# Designing a minibinder for molybdopterin synthase

The target is the catalytic subunit of bacterial molybdopterin synthase.

Target sequence: MFRLVDTPIEPAELDHALRRDEAGGYCSFEGRVRNHSDGRAVLGLDYQAYAPLAHAEALRILEEARDRFDIVAAAAIHRTGTLDIGDMAIWIGVSAAHRDAAFSACRYVIDEIKRRVPIWKRERYADGESAWIACHDTESDLSV

Starting binder sequence: MTDAERLLAMHRYLNEQGDKGQELAMKAFIEAYRRYQAGEPDLEQNMKDLIEKLKEVIAEIEAQ

Structure prediction before any mutation:
């Protein structure tokens, strides 16, 4: 399951979606808005997506994770719209029988979403500037 | 190959072309989606228009 939401992400609903009797392991990733980016103070950010394609590609990524790793279930949610410092922008959950598969699949899903899904952020800096930024990661960008 | 599959392939290609490719793809997708949210054109035509825009972007990148 993948969802784009324009309201705060609710972890309890996602936990329910990933409950399986055959899965003893669970791994999740939360990307949250930081107060700095590239040495600049950030006041918040906006996310925008090309929603029909974002949904289709993210579902494909989740299917690939099921095909490549020995997991039971996987899901992701990305928030769009205006976010404040500390808000959850993305959540990923994976349930599996064993922890190695859960970790590997969770890492695969976040990395592929950031690389392939048409989602962009616009950071609002303390000095009033803003620009849309591709979500394609470098090694130094360890969050949203 | 569907229009959706074509657009995603073009998106991935442009993201691999460095900062300029990423920026141009981003601008094209954001503008296309803004027009779709405004109600014109419908999604099918919006995707076709975006494909044509991204062809122009790809040609520009490849001419550098």
């Amino acid at each position: 399951m993948f969802r784009l939401v324009d309201t705060p992400i609710e972890p309890a609903e996602l936990d329910h979606a990933l409950r399986r009797d055959e899965a003893g392991g669970y791994c999740s990733f939360e990307g949250r808005v930081r107060n700095h980016s590239d040495g600049r103070a950030v006041l918040g950010l906006d996310y925008q997506a090309y929603a029909p394609l974002a949904h289709a590609e993210a579902l494909r990524i989740l299917e690939e994770a099921r095909d490549r790793f020995d997991i039971v279930a996987a899901a992701a949610i990305h928030r769009t719209g205006t976010l404040d410092i500390g808000d959850m922008a993305i959540w990923i959950g994976v349930s599996a029988a064993h922890r190695d598969a859960a970790f590997s699949a969770c890492r695969y899903v976040i990395d592929e979403i950031k690389r392939r899904v048409p989602i962009w952020k616009r950071e609002r800096y303390a000095d009033g500037e803003s620009a849309w930024i591709a979500c394609h990661d470098t090694e130094s960008d360890l969050s949203v | 190959m569907t229009d959706a599959e074509r657009l995603l392939a073009m998106h991935r290609y442009l993201n691999e072309q460095g900062d300029k490719g990423q920026e141009l793809a981003m601008k094209a997708f954001i503008e296309a989606y803004r027009r779709y949210q405004a109600g014109e054109p419908d999604l099918e035509q919006n995707m076709k228009d975006l494909i044509e825009k991204l062809k122009e972007v790809i040609a520009e990148i490849e001419a550098q």

All structures and binding outcomes described here are computed predictions, not measurements.

## Around the target's Tyr50, Pro52 and Leu53

The first step makes two replacements in the binder, R6Q and M47Q, and scores above the starting design. Position 6, in helix 1, has no lasting contact with the target as either residue. In helix 3, Met47 only grazes the target's Tyr50, while Gln47 also brushes Pro52 and Leu53. Elsewhere, the binder's His11 trades its contacts with target Arg116 for packing against Trp120, binder Ile30 reaches target Gln48, and binder Arg12 loses its salt bridge to target Glu57. These mixed changes do not clearly explain the gain. Both replacements enter the baseline, the best design so far, on which each new step is built and judged.

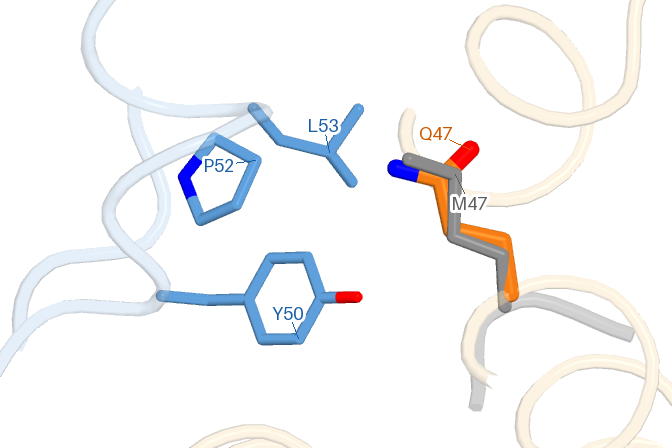
M47Q, with the old side chain in gray, the new one in orange, and the target's Tyr50, Pro52 and Leu53 in blue. These views use one predicted model apiece and draw its polar contacts as dashes; the text follows the consensus of the predictions, so the two can differ.

With L7H, computed binding goes down sharply. Leu7, in helix 1, rests against the target's Leu53, whereas the histidine variant cannot be placed reliably on the target. A polar ring is probably a poor substitute in this hydrophobic pairing, and Leu7 stays.

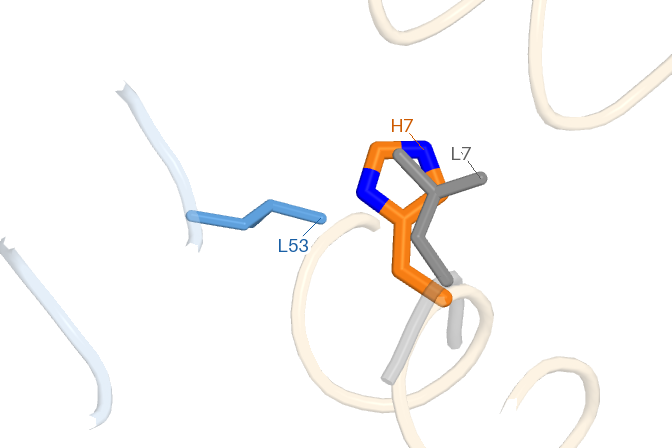
L7H, overlaid on the earlier design's pose, beside the target's Leu53.

Y36G together with N46L ranks lower than the baseline. The binder gives up a light touch between its Tyr36 and target Pro52, and a hydrogen bond between its Asn46 and target Tyr50. New packing against the target's Ala131, Ile133 and His136 does not make up the difference. Glycine may also loosen helix 2, but this step cannot separate the two replacements, and both are dropped.

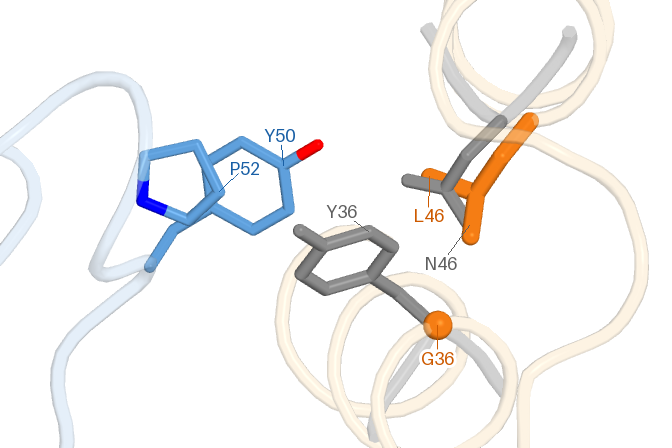
N46L and Y36G near the target's Tyr50 and Pro52.

The next step pairs L43K with Q47M and is predicted to diminish binding. In helix 3, Lys43 still lies against the target's Pro52, while the restored Met47 loses glutamine's faint contact with that proline. The salt bridge from binder Arg12 to target Glu57 returns without rescuing the design. The cost could come from putting a charge beside a nonpolar ring, from undoing M47Q, or from both. Neither replacement is kept.

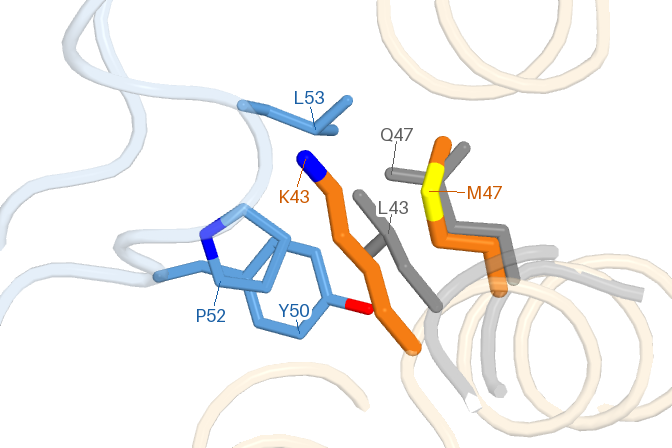
Q47M and L43K with the target's Tyr50, Pro52 and Leu53.

Combining L8N, Q22F and L50M gives a design that scores far below the baseline. In the baseline, binder Leu8 meets target Leu53 and Glu57, binder Gln22 meets target Ala134, and binder Leu50 meets target Tyr50. With one contact altered in each helix, no dependable model of the complex emerges. Losing hydrophobic surface at position 8 is one plausible cause, though any of the three could contribute, and all are discarded.

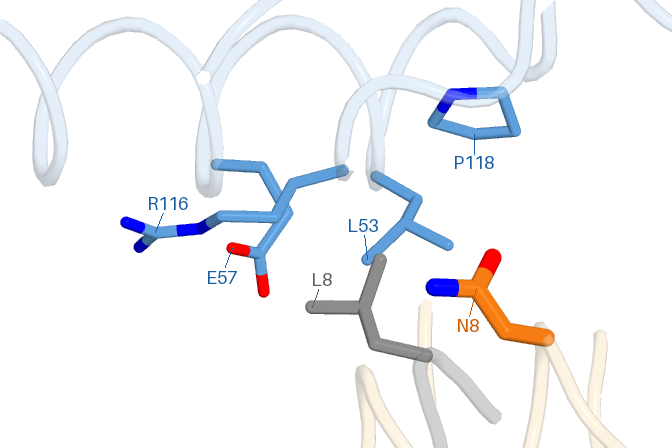
L8N among the target's Leu53, Glu57, Arg116 and Pro118.

L43D, made alone, is predicted to diminish binding greatly. Leucine covers the target's Pro52, but aspartate makes no stable contact, and the nearby hydrogen bond from binder Asn46 to target Tyr50 also disappears. A short, charged side chain probably prefers water to the face of a proline. Lysine has a long hydrocarbon stem, which may be why it could preserve that contact earlier. Leu43 remains.

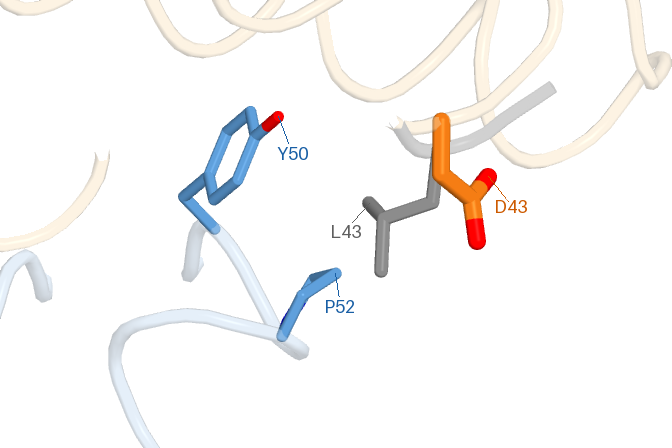
L43D beside the target's Tyr50 and Pro52.

After N46G, computed binding is about unchanged. Glycine cannot make the side-chain hydrogen bond to the target's Tyr50, so that bond appears to be worth little, as is common when water can serve as an alternative partner. This shifts suspicion for the earlier Y36G and N46L result toward position 36, although leucine at 46 could carry its own cost. With nothing gained, the baseline keeps Asn46.

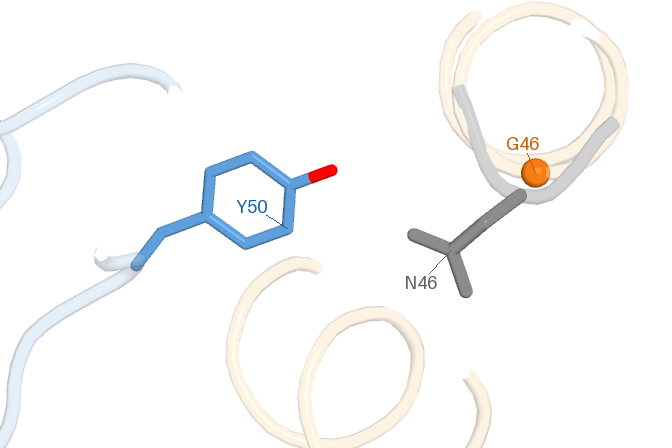
N46G next to the target's Tyr50.

## Helix 2 against the target's Trp120 and Trp132

M26A is predicted to boost binding. Methionine lies against the target's Trp120 and Trp132, and the much smaller alanine still touches both. New contacts appear elsewhere: binder Ile30 with target Trp132, binder Glu23 with target Ala131, and binder Leu8 with target Pro118. One reading is that alanine, which favors helices and has no flexible chain to immobilize, lets the surrounding residues settle better against the target. Ala26 joins the baseline.

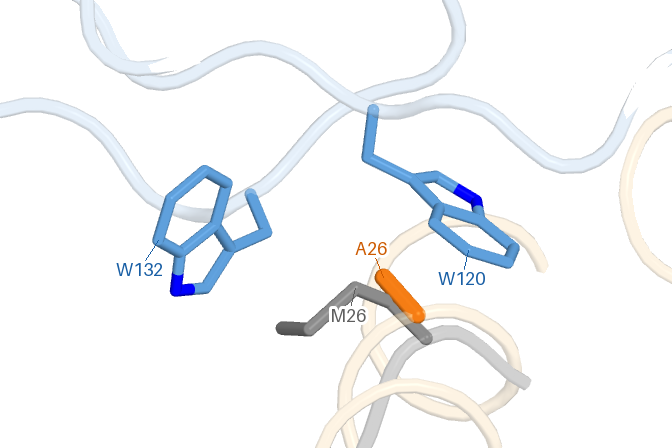
M26A with the target's Trp120 and Trp132.

I30T with L50M ranks far lower than this new baseline. The binder's Ile30 fits against the target's Gln48, Trp120 and Trp132, whereas threonine only skims the first two. Met50 keeps leucine's contact with target Tyr50. The contacts therefore point toward position 30, where a smaller, more polar side chain probably covers the tryptophans poorly, but L50M cannot be cleared. Both are set aside.

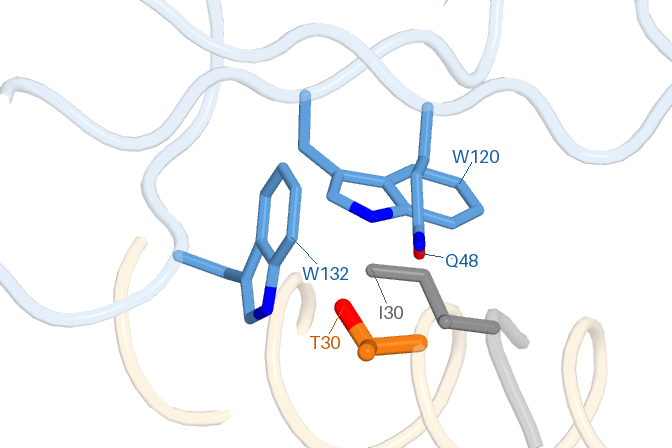
I30T facing the target's Gln48, Trp120 and Trp132.

## From the target's Glu57 across to Tyr50 and Trp120

When L8K accompanies L50M, computed binding goes down steeply. Binder Leu8 touches the target's Leu53, Glu57 and Pro118. Of these, lysine retains only Glu57, forming a salt bridge with it but also approaching the positive charges of target Arg60 and Arg116. Binder Leu7 and His11 lose their packing against target Leu53 and Trp120, respectively, while Met50 still meets target Tyr50. Lost hydrophobic contact and charge repulsion probably outweigh the salt bridge, though the share due to L50M is again unknown. The baseline stands.

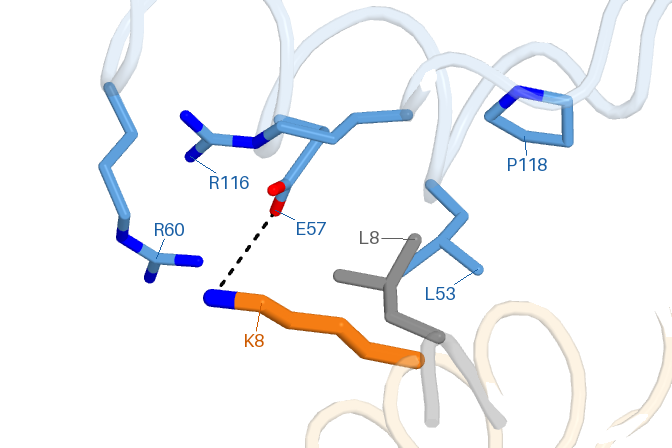
L8K with the target's Leu53, Glu57, Arg60, Arg116 and Pro118.

The step carrying Y36N and L50V scores below the baseline. Binder Tyr36 by now sits firmly against the target's Pro52, a contact that asparagine does not sustain, and the shorter Val50 scarcely reaches target Tyr50. Binder His11 gains a hydrogen bond to the backbone of target Val117. Both replacements withdraw nonpolar surface from the same patch, which likely explains the decline, and neither goes forward.

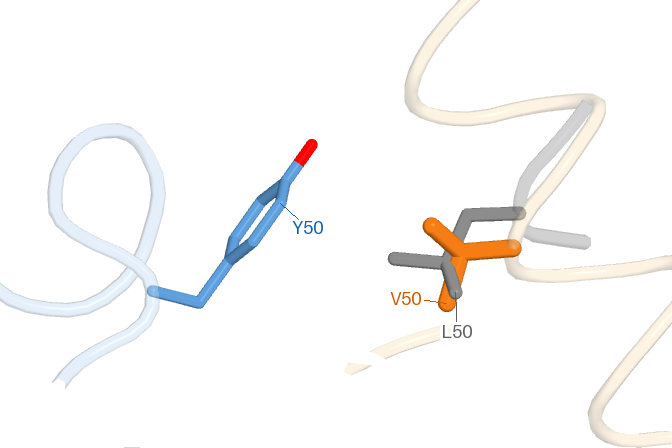
L50V beside the target's Tyr50.

F29I ranks lower than the baseline. This helix 2 position contacts the target's Tyr50 and Trp120 as either residue, so its partners alone do not explain the result. A broad aromatic ring may fit these two aromatic neighbors better than a branched chain does. The variant also brings binder Arg12 close to the like charge of target Arg116. Phe29 is retained.

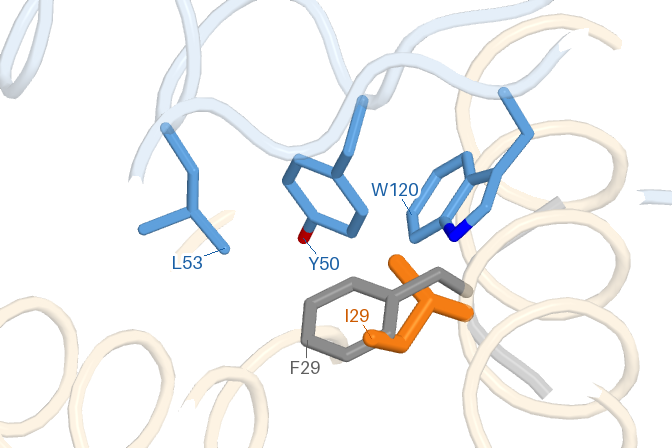
F29I with the target's Tyr50, Leu53 and Trp120.

H11F scores about level with the baseline. In helix 1, histidine touches the target's Pro118 and Trp120, and phenylalanine adds target Arg116 and Val117. Either ring seems acceptable here, and touching more residues does not by itself raise predicted binding. His11 stays.

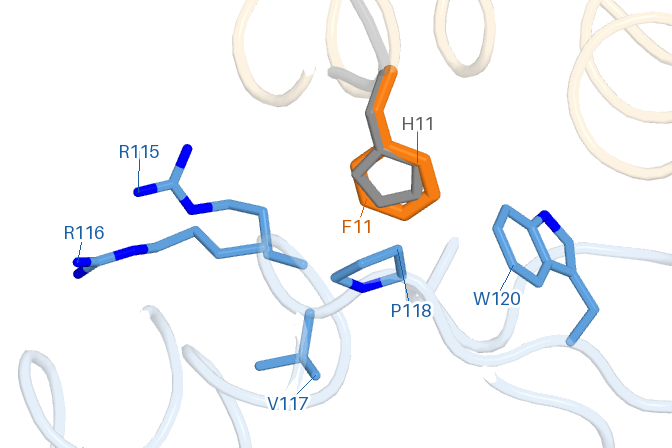
H11F alongside the target's Arg115, Arg116, Val117, Pro118 and Trp120.

Making L8K and F29N together is predicted to diminish binding severely. The variant has no trustworthy placement on the target, so its contacts cannot be read. It removes both the leucine that meets target Leu53 and Pro118 and the ring that spans target Tyr50 and Trp120. Turning two hydrophobic contact sites polar probably leaves too little to hold the binder in position, and the pair is rejected.

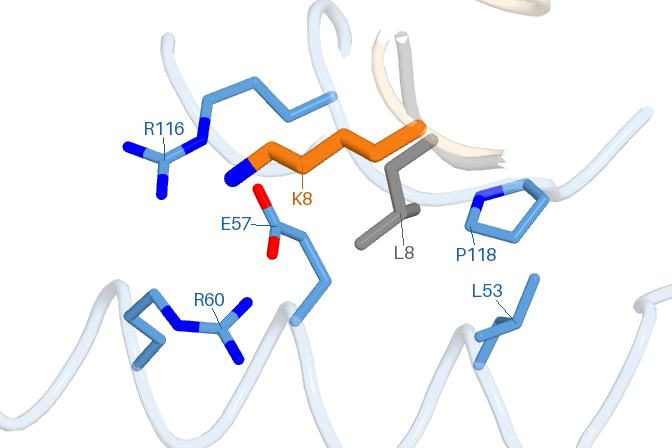
L8K, overlaid on the earlier design's pose, with the target's Leu53, Glu57, Arg60, Arg116 and Pro118.

F29V, L43S and N46D as a group rank far lower, and again the position of the binder is uncertain. In the baseline, binder Phe29 lies against target Tyr50 and Trp120, binder Leu43 covers target Pro52, and binder Asn46 hydrogen-bonds to Tyr50. The earlier single replacements make positions 29 and 43 the likelier causes, although a new negative charge at 46 may add to the loss. None is adopted.

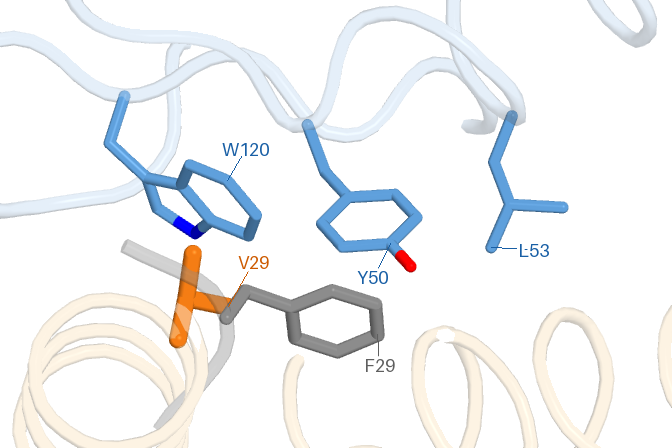
F29V, overlaid on the earlier design's pose, near the target's Tyr50, Leu53 and Trp120.

## Helix 2 along the target's Gln48 to Pro52 and Trp120

With N15S, A25Q and Y33N, computed binding goes up. Binder Tyr33 lies over the target's Tyr50, Ala51 and Pro52. Asn33 instead hydrogen-bonds to the backbone of target Ala49 and Ala51 while packing against Ala49 and Tyr50. Its amide can both donate and accept hydrogen bonds, which suits exposed backbone at the end of a strand.

In the same variant, binder Gln25 makes fuller contact with target Trp120 than alanine does, and binder Ser15 gives up asparagine's contact with target His136. The binder's Gln22 gains a hydrogen bond to target Trp120 while losing one to the backbone of Ala134, and binder Ala32 and Tyr36 pick up target Tyr50 and Ala51, respectively. The backbone bonds of Asn33 are an attractive explanation, but no variant isolates them. All three replacements pass into the baseline.

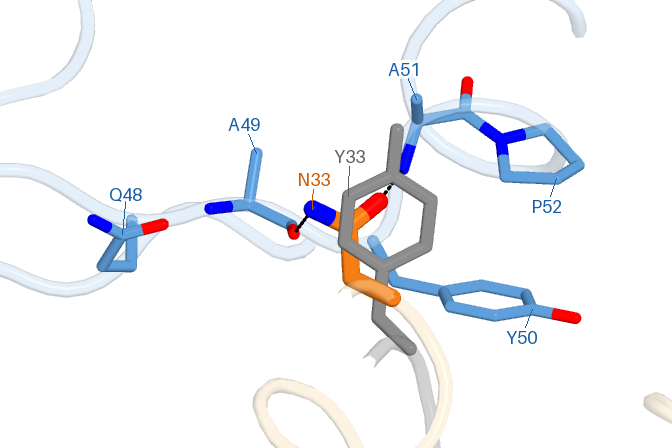
Y33N along the target's Gln48, Ala49, Tyr50, Ala51 and Pro52.

F29V on its own scores far below the updated baseline. Valine still touches the target's Tyr50 and Trp120, but binder Gln22 shifts its hydrogen bond from target Trp120 back to the backbone of Ala134. Taken with F29I, this suggests that merely reaching the two aromatic residues is not enough, and that the size and flat face of phenylalanine matter. The baseline keeps Phe29.

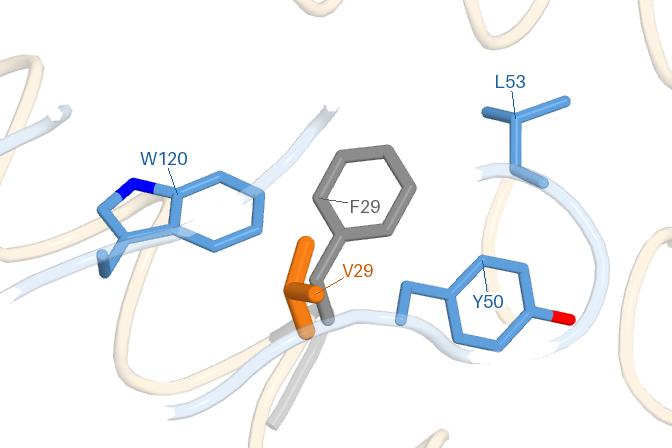
F29V with the target's Tyr50, Leu53 and Trp120.

A26F combined with Y36V leaves computed binding about where it is. Binder Phe26 keeps the contacts with target Trp120 and Trp132 and adds Gln48, while binder Val36 holds on to target Pro52 but loses Ala51. Binder Gln22 again loses its hydrogen bond to target Trp120. Position 26 can evidently accommodate a large ring, so the benefit of M26A is unlikely to be a simple matter of size. The two replacements may each be neutral or may offset one another, and neither is taken up.

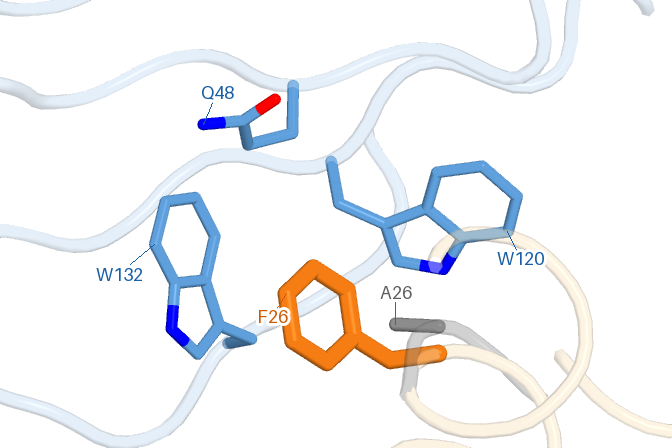
A26F beside the target's Gln48, Trp120 and Trp132.

## The interface as a whole

The best design carries R6Q, N15S, A25Q, M26A, Y33N and M47Q. It ranks far higher than the starting binder, and its interface is predicted with confidence.

Final binder sequence: MTDAEQLLAMHRYLSEQGDKGQELQAKAFIEANRRYQAGEPDLEQNQKDLIEKLKEVIAEIEAQ

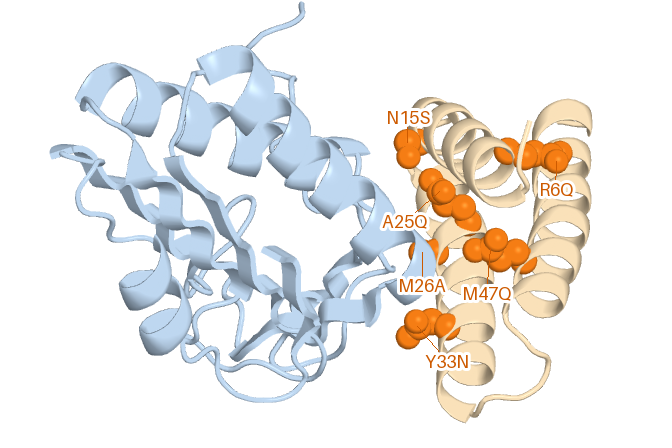
The whole final complex, with the target in pale blue, the binder in pale orange, and the side chains that differ from the start as orange spheres.

The predictions favor a binder whose helix 2 covers the target's Tyr50, Trp120 and Trp132. Phenylalanine at binder position 29 is the clearest preference, since smaller branched residues score lower even when they touch the same partners. Beside it, position 30 appears to need a hydrophobic residue such as isoleucine. At 26, alanine is favored over methionine, and phenylalanine is tolerated, at least alongside Y36V.

Around this center, the predictions favor leucine at binder position 7, near target Leu53, and at 43, against target Pro52. Combined replacements suggest the same for position 8, against target Leu53, and position 50, against target Tyr50, along with a side chain at 36 that can cover Pro52, such as tyrosine or valine. The favored polar arrangement has binder Asn33 bonding to the backbone of target Ala49 and Ala51, with binder Gln22 and Gln25 meeting target Trp120, though their separate contributions are unknown. Binder position 11 accepts histidine or phenylalanine, and the hydrogen bond from position 46 seems dispensable.

The changes to avoid, according to these predictions, are shrinking the binder's Phe29, putting polar or charged residues in place of its interface leucines and Ile30, and trading hydrophobic packing for a salt bridge to target Glu57, where the target's Arg60 and Arg116 lie close enough to oppose an incoming positive charge.